Student: The target is the sporulation initiation factor Spo0A C-terminal domain-containing protein: MSMMSIYQKIAEAHGVSAEEVKKDMQAAIDHAYKSKHKSGIEKAYLNSVPRKGEIPTPEEFIVYAVRQMKKDS

The starting nanobody, numbered sequentially: QVQLVESGGGLVQAGGSLRLSCAASGFSSYIPRLHWYRQAPGKEREWVAAIRLGDGSTHYADSVKGRFTISRDNAKNTVYLQMNSLKPEDTAVYYCNVFVLQLGRGFGHYWGQGTQVTVSS

Predicted starting complex, target first:
């Protein structure tokens, strides 16, 4: 499933564009990485997400999250 | 732990007004946007309105534009839906919903239990 397909499915459920979904997801990720009050578990999770920059893109984050779900199933 | 609670529903005559509230609690994550949906008996759930919590911008379904207003109270962590000029077609259970990041789980939808709005003719 492509990233555009994921954004479009969420966008349909929320009455917004795929671009707005991507923007909202990035805002939530940014907030999580910039938070001062992370637990040790949260820090370990965030540090494990592969990324090119300081903060992952929604694509990088979702790829990691999907891989973690497959390992559990 | 995370919870959305809708309130303010009831029975009202056509042409009347109601104000719904959605109180969010237990969310440690940033909530980018809050939505109102509604579902009438025998119909699919329908998106109604949204507010972007970062900048306060609002969006509405065509069926409610000019009649419904979504707003927020920054001090109370509460979002409102002011419904004016109500019609029998507005009869439904109204839900609030957020799409948020939960670390360890990813992104997910969270729904309130809903509040019934009945508009009599």
């Amino acid at each position: 499933m492509s990233m555009m397909s994921i954004y479009q499915k969420i966008a349909e459920a929320h009455g917004v564009s795929a671009e707005e979904v991507k923007k909202d997801m990035q805002a939530a990720i940014d907030h999580a990485y910039k938070s001062k009050h992370k637990s040790g578990i949260e820090k370990a999770y965030l540090n494990s997400v592969p990324r090119k920059g300081e903060i992952p893109t929604p694509e990088e984050f979702i790829v990691y999250a999907v891989r973690q779900m497959k390992k559990d199933s | 732990q995370v919870q959305l609670v809708e309130s303010g529903g009831g029975l009202v005559q056509a042409g009347g007004s109601l104000r719904l509230s959605c109180a969010a609690s237990g969310f440690s994550s940033y909530i980018p946007r809050l939505h109102w949906y509604r579902q009438a008996p025998g119909k699919e759930r329908e998106w109604v309105a949204a507010i972007r919590l970062g900048d306060g911008s609002t969006h509405y379904a065509d069926s409610v534009k000019g009649r419904f207003t979504i707003s927020r109270d920054n001090a109370k962590n509460t979002v409102y839906l002011q419904m004016n000029s109500l019609k029998p077609e507005d009869t439904a259970v109204y839900y609030c919903n957020v799409f948020v990041l939960q670390l360890g789980r990813g992104f997910g939808h969270y729904w309130g239990q809903g509040t019934q709005v009945t508009v009599s003719s």

Tutor: Every structure and binding change here comes from a model's prediction, not from measurement.

Student: What is the predicted verdict on Leu103Val with His109Asp?

Tutor: Neutral, so the starting design stays the parent. In CDR3, Val103 keeps leucine's contacts with target Glu42 and Leu46 and adds Tyr45. Asp109 gives up histidine's packing against target His14 but still hydrogen-bonds to it. Smaller side chains seem able to do both jobs.

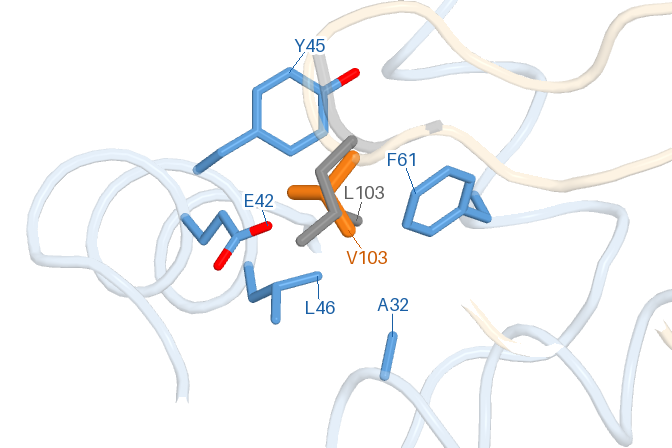
Leu103Val near target Glu42, Tyr45 and Leu46, with the old side chain gray, the new one orange and target residues blue. Dashes in these pictures mark polar contacts in a single prediction; only those that persist from model to model count as bonds in the text.

Student: Does Tyr30His with Phe107Tyr enhance predicted binding?

Tutor: No, it reduces it. In the parent, CDR1's Tyr30 rests on target Ala27 and His31, and CDR3's Phe107 on Met25, Ala28 and Ile29. A hydroxyl may suit that greasy patch poorly, but the variant has no reliable pose to check.

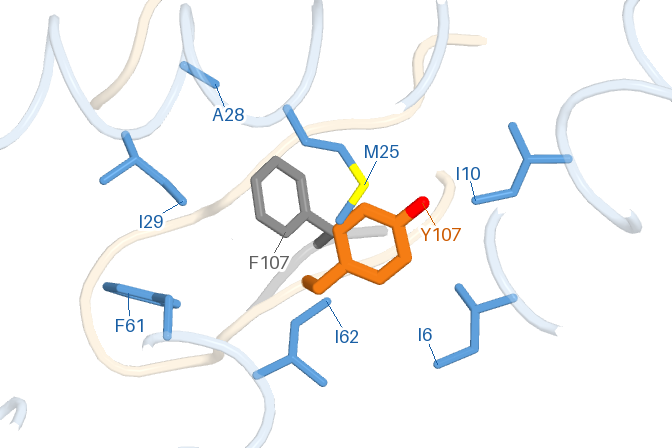
Phe107Tyr near target Met25, Ala28 and Ile29.

Student: Is the Gly104Asn, Phe107Val variant expected to bind more tightly than the parent?

Tutor: No, less tightly, and the model cannot place it with confidence. Gly104 only grazes target Tyr45, but replacing it restricts the loop's backbone. Valine stays hydrophobic yet may be too short to cover Phe107's patch.

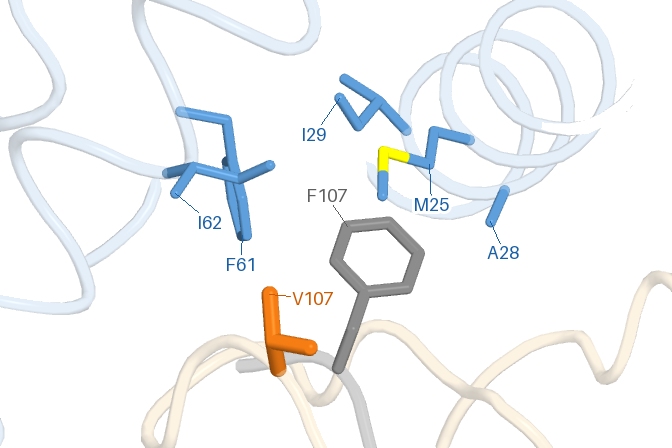
Phe107Val near target Met25, Ala28 and Ile29.

Student: Is predicted binding enhanced by Tyr30Phe, Arg52Thr, Leu103Val and Gly104Asp?

Tutor: No, diminished, with no dependable pose. Val103 was tolerated earlier, so suspicion falls on the others. Phe30 lacks tyrosine's hydroxyl, Thr52 in CDR2 cannot make arginine's salt bridge to target Asp24, and Asp104 brings negative charge toward target Glu42.

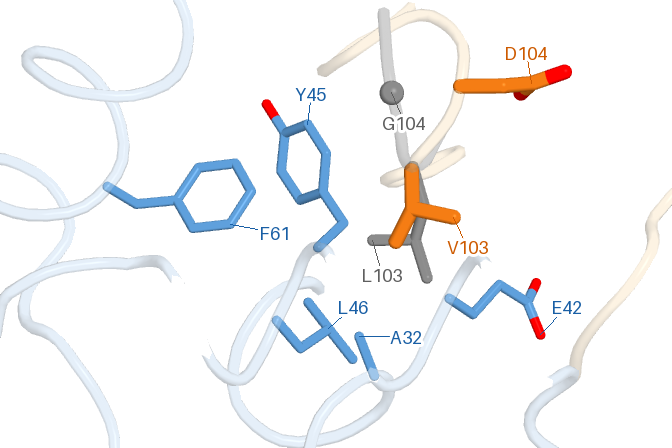
Leu103Val and Gly104Asp near target Glu42, Tyr45 and Leu46.

Student: What about Arg33Asn with Phe99Leu?

Tutor: Detrimental in the prediction, and the binding mode is uncertain. CDR1's Arg33 forms salt bridges with target Glu20 and Asp24, which neutral asparagine cannot. CDR3's Phe99 lies against target Ile10 and Met25, where leucine offers less surface. Either loss could matter.

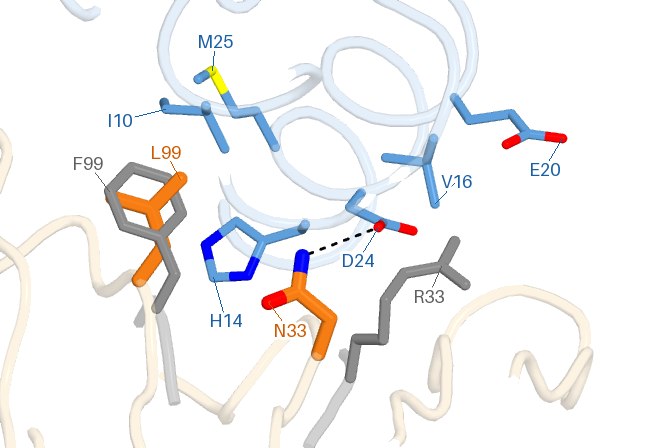
Arg33Asn and Phe99Leu near target Ile10, Glu20, Asp24 and Met25.

Student: Does Arg52Met with Phe99Tyr enhance modelled binding?

Tutor: No, it reduces it, and no convincing pose emerges. Methionine relieves Arg52's closeness to the positive target Lys23 but sacrifices the bridge to Asp24. Tyr99 adds a polar group where phenylalanine meets hydrophobic side chains.

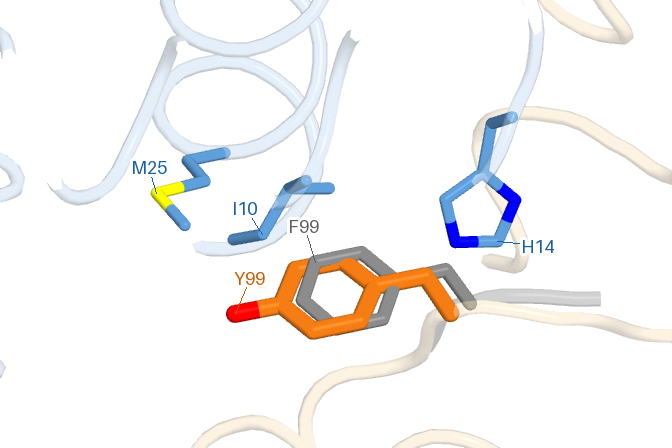
Phe99Tyr near target Ile10, His14 and Met25.

Student: Should Tyr30Arg with Leu101Glu bind more tightly than the parent?

Tutor: No, the prediction is less tightly, without a trustworthy pose. CDR3's Leu101 nestles against target Ala28, Ile29 and Phe61, where burying a charge would probably be costly. Arg30 also removes the ring that meets target His31.

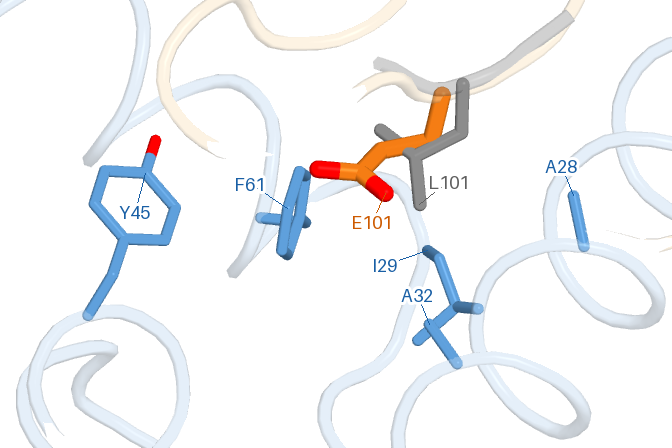
Leu101Glu near target Ala28, Ile29 and Phe61.

Student: Is computed binding enhanced by Pro32Ala with Gly54Leu?

Tutor: Yes, enhanced, and this becomes the parent. The binder's Ala32 touches target Asp24 as proline did. Gly54 in CDR2 had no steady contact, whereas leucine reaches target Lys23 and Ala27, a plausible source of the gain. Elsewhere, binder Ser28 gains a hydrogen bond to target Glu42, Tyr30 moves from target Ala27 to target Ala32, and Arg33 loses target Val16 and Glu20.

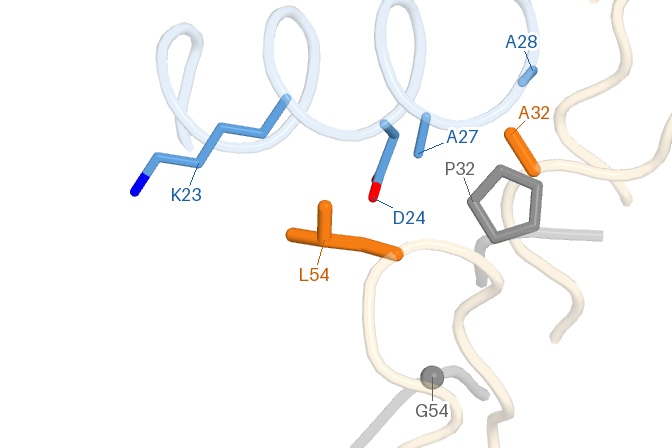
Pro32Ala and Gly54Leu near target Lys23, Asp24 and Ala27.

Student: Verdict on Ala32Val, Arg33Gly, Leu103Phe and Phe107Trp?

Tutor: Strongly detrimental, the model predicts, and it finds no reliable pose. Gly33 removes a salt bridge to target Asp24, and Val32 adds bulk beside that residue. Larger rings at 103 and 107 may crowd sites that leucine and phenylalanine already fill.

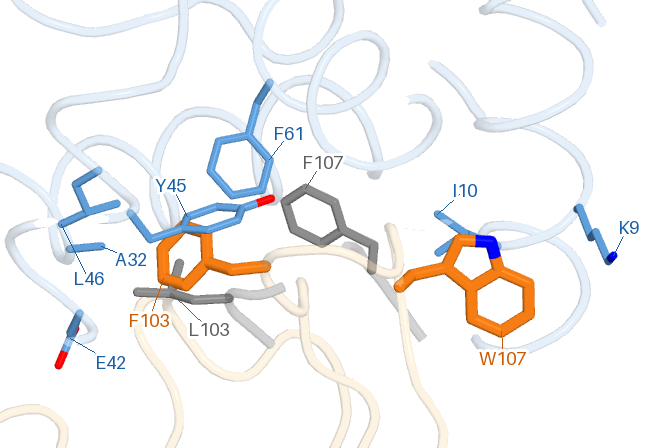
Leu103Phe and Phe107Trp near target Ile10, Tyr45, Leu46 and Phe61.

Student: Does the Arg33Phe, Leu101Ile, Leu103Trp, His109Ile variant enhance predicted binding?

Tutor: No, it reduces it sharply, leaving the placement uncertain. Phe33 cannot pair its way to a salt bridge with target Asp24, nor can Ile109's side chain hydrogen-bond to target His14. Ile101 and Trp103 reshape the hydrophobic contacts around target Phe61. No single swap can be blamed.

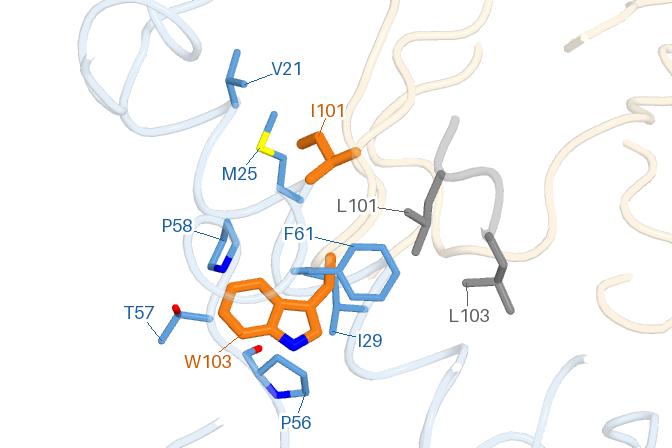
Leu103Trp and Leu101Ile, laid onto the parent's pose, near target Met25, Ile29 and Phe61.

Student: Is Arg52Lys with Leu53Phe predicted to bind more tightly than the parent?

Tutor: No, about as tightly, so the parent stays. Lys52 loses arginine's hold on target Asp24 and the Glu20 backbone, while Phe53 keeps target His31 but loses Ala28. The pose shifts: Leu54 lifts off, and CDR1 gains contacts with target Ala27, His31 and Ser35. These may compensate, so Arg52's bridge is apparently not indispensable.

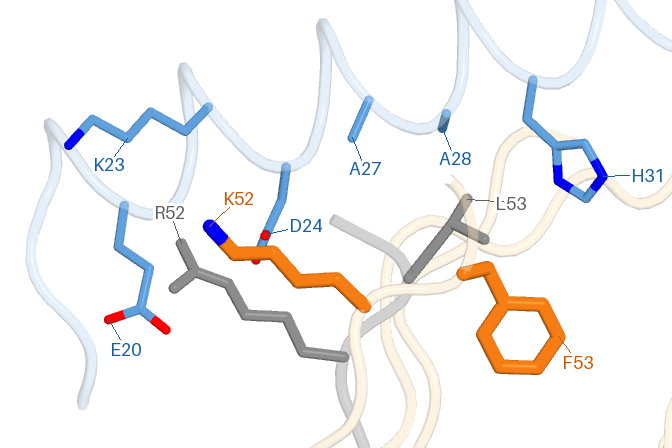
Arg52Lys and Leu53Phe near target Glu20, Asp24, Ala28 and His31.

Student: Is modelled binding enhanced by Phe99Trp with Leu103Met?

Tutor: No, diminished. Trp99 keeps target His14, Val21, Asp24 and Met25 but loses Ile10, and Met103 loses target Phe61. Binder Arg105 picks up target Met69, while binder Ala32 and Leu54 lose contacts. Since valine at 103 was tolerated without touching Phe61, I suspect the bulkier ring at 99.

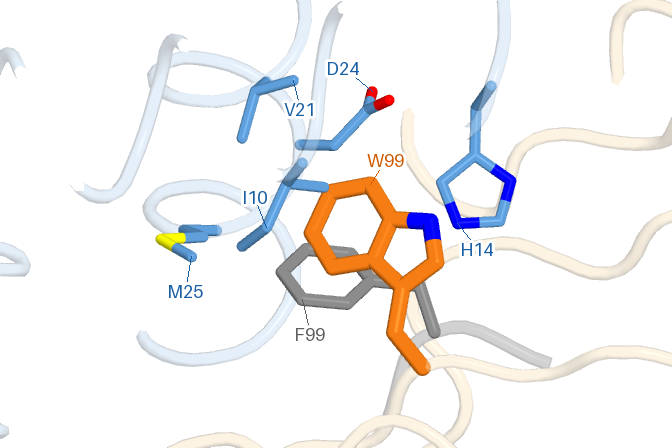
Phe99Trp near target Ile10, His14, Val21, Asp24 and Met25.

Student: Verdict on Leu53Trp, Leu54Ser, Leu103Ile and Gly104Phe?

Tutor: Predicted neutral, so none is kept. Trp53 only brushes the target, and Ser54 trades packing on target Ala27 for a hydrogen bond to Asp24. Ile103 loses target Phe61. Phe104 replaces glycine's backbone hydrogen bond to target Tyr45 with packing on Ile41, Glu42 and Tyr45. Gains and losses may cancel.

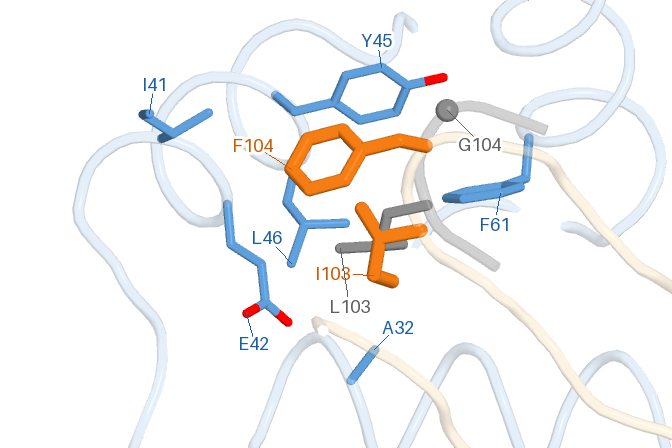
Leu103Ile and Gly104Phe near target Ile41, Glu42, Tyr45 and Phe61.

Student: Does the Leu54Ser, Val100Ala, Leu103Ile, Gly104Arg variant enhance computed binding?

Tutor: No, it is essentially unaltered, and the parent stands. Ser54 gives up most of leucine's contact, and neither residue at 100 steadily touches the target. Ile103 exchanges target Phe61 for target Ala32 and Lys38. Arg104 lies against target Ile41 and Tyr45, again suggesting room for a long side chain.

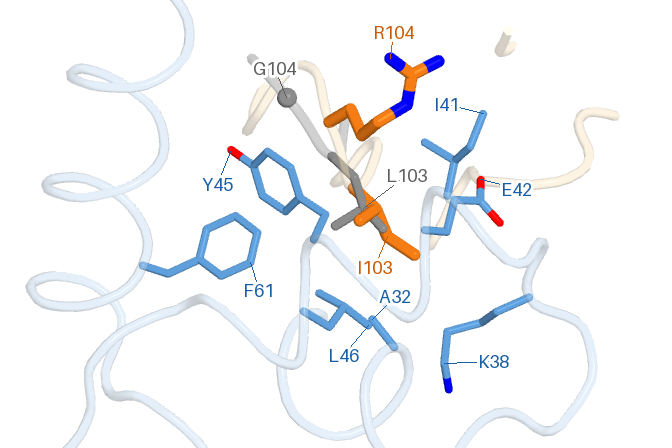
Leu103Ile and Gly104Arg near target Lys38, Ile41, Tyr45 and Phe61.

Student: Is the Asn97His, Leu103Val, Gly104Met, His109Asp variant expected to bind more tightly than the parent?

Tutor: Yes, more tightly, and all four carry forward. Asn97 hardly reached target His14, whereas His97 packs against it and Ala13. Asp109 stops packing there but keeps the hydrogen bond. Val103 loses target Phe61, and Met104 lays a flexible hydrophobic chain on target Ile41 and Tyr45. The swaps at 103 and 109 were neutral together in the starting design, which points toward His97 or Met104 without isolating either.

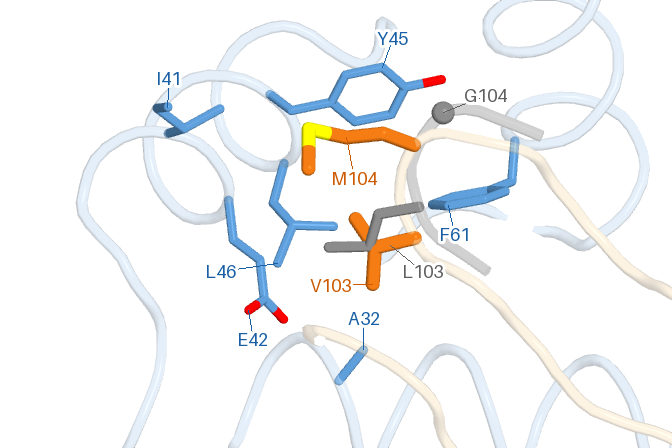
Leu103Val and Gly104Met near target Ile41, Glu42, Tyr45 and Leu46.

Student: Is predicted binding enhanced by Ser29Leu with Gln102Val?

Tutor: Yes, enhanced, making this the parent. Neither position, in CDR1 and CDR3 respectively, steadily touches the target before or after. A few contacts even disappear, including His97's with target His14. The contacts do not explain this gain.

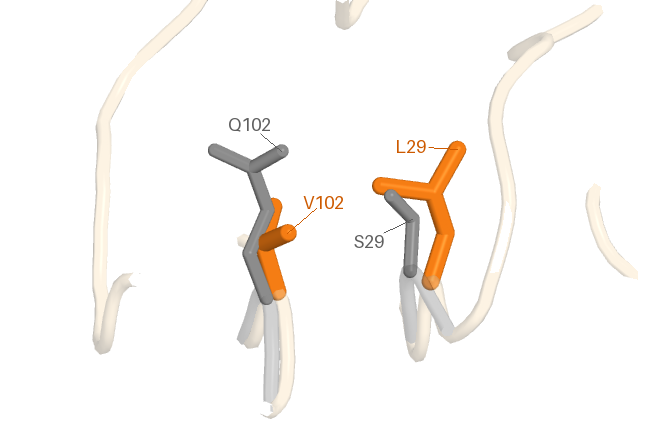
Ser29Leu and Gln102Val, with no target residue close enough to draw.

Student: Verdict on Arg52Gln with Val103Tyr?

Tutor: Strongly detrimental in the model, with no credible pose. Glutamine cannot reproduce Arg52's salt bridges to target Glu20 and Asp24. Tyrosine may be too large for valine's place among target Glu42, Tyr45 and Leu46. The other variants with rings at 103 also fell sharply, though each carried further swaps.

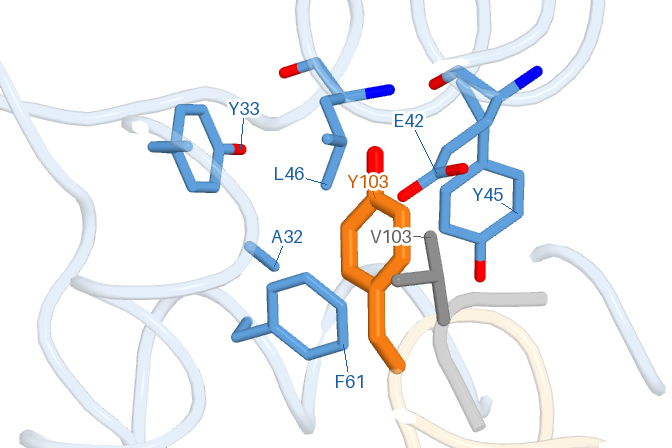
Val103Tyr, laid onto the parent's pose, near target Glu42, Tyr45 and Leu46.

Student: Does Leu53Trp with Val100Ala enhance predicted binding?

Tutor: Yes, it enhances it, and both are kept. Leu53 touched target Ala27, Ala28 and His31, while Trp53 rests on His31 alone, perhaps favorably ring against ring. Position 100 still has no steady contact, and binder Phe27 gains target Ser39. Each swap appeared earlier in a neutral variant, so context seems to matter.

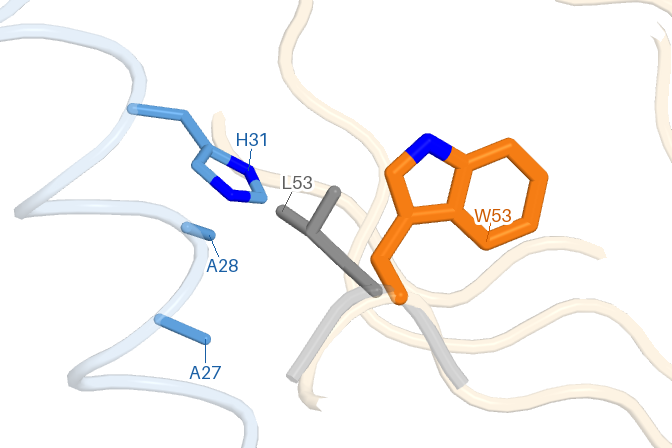
Leu53Trp near target Ala27, Ala28 and His31.

Student: Which design is best overall, and what does this target want?

Tutor: That last variant, predicted to bind far better than the start, with a confidently modelled interface. It carries Ser29Leu, Pro32Ala, Leu53Trp, Gly54Leu, Asn97His, Val100Ala, Gln102Val, Leu103Val, Gly104Met and His109Asp.

Its sequence: QVQLVESGGGLVQAGGSLRLSCAASGFSLYIARLHWYRQAPGKEREWVAAIRWLDGSTHYADSVKGRFTISRDNAKNTVYLQMNSLKPEDTAVYYCHVFALVVMRGFGDYWGQGTQVTVSS

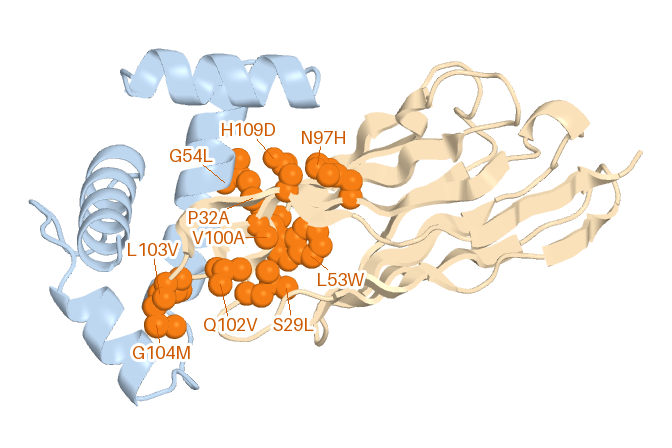
The final complex, with the target pale blue, the binder pale orange and side chains that differ from the start as orange spheres.

Tutor: The predictions favor a hydrophobic CDR3 against the target's helices: Phe99 on Ile10, His14 and Met25, Leu101 on Ala28, Ile29 and Phe61, and Phe107 on Met25, Ala28 and Ile29. Position 103 suits leucine, isoleucine or valine, while 104 accepts a long side chain such as methionine against target Ile41 and Tyr45.

Around that core, they favor arginines at 33 and 52 facing the target's acidic Asp24 and Glu20, and a hydrogen-bonding residue at 109 for target His14. Tyr30 and Trp53 supply rings against target His31, and Leu54 covers target Lys23 and Ala27.

Because the swaps all came in groups, the cautions are inferences. The predictions argue against aromatic rings at 103, charge at 101, uncharged residues at 33 or 52, and replacing Tyr30, Phe99 or Phe107, even with close relatives.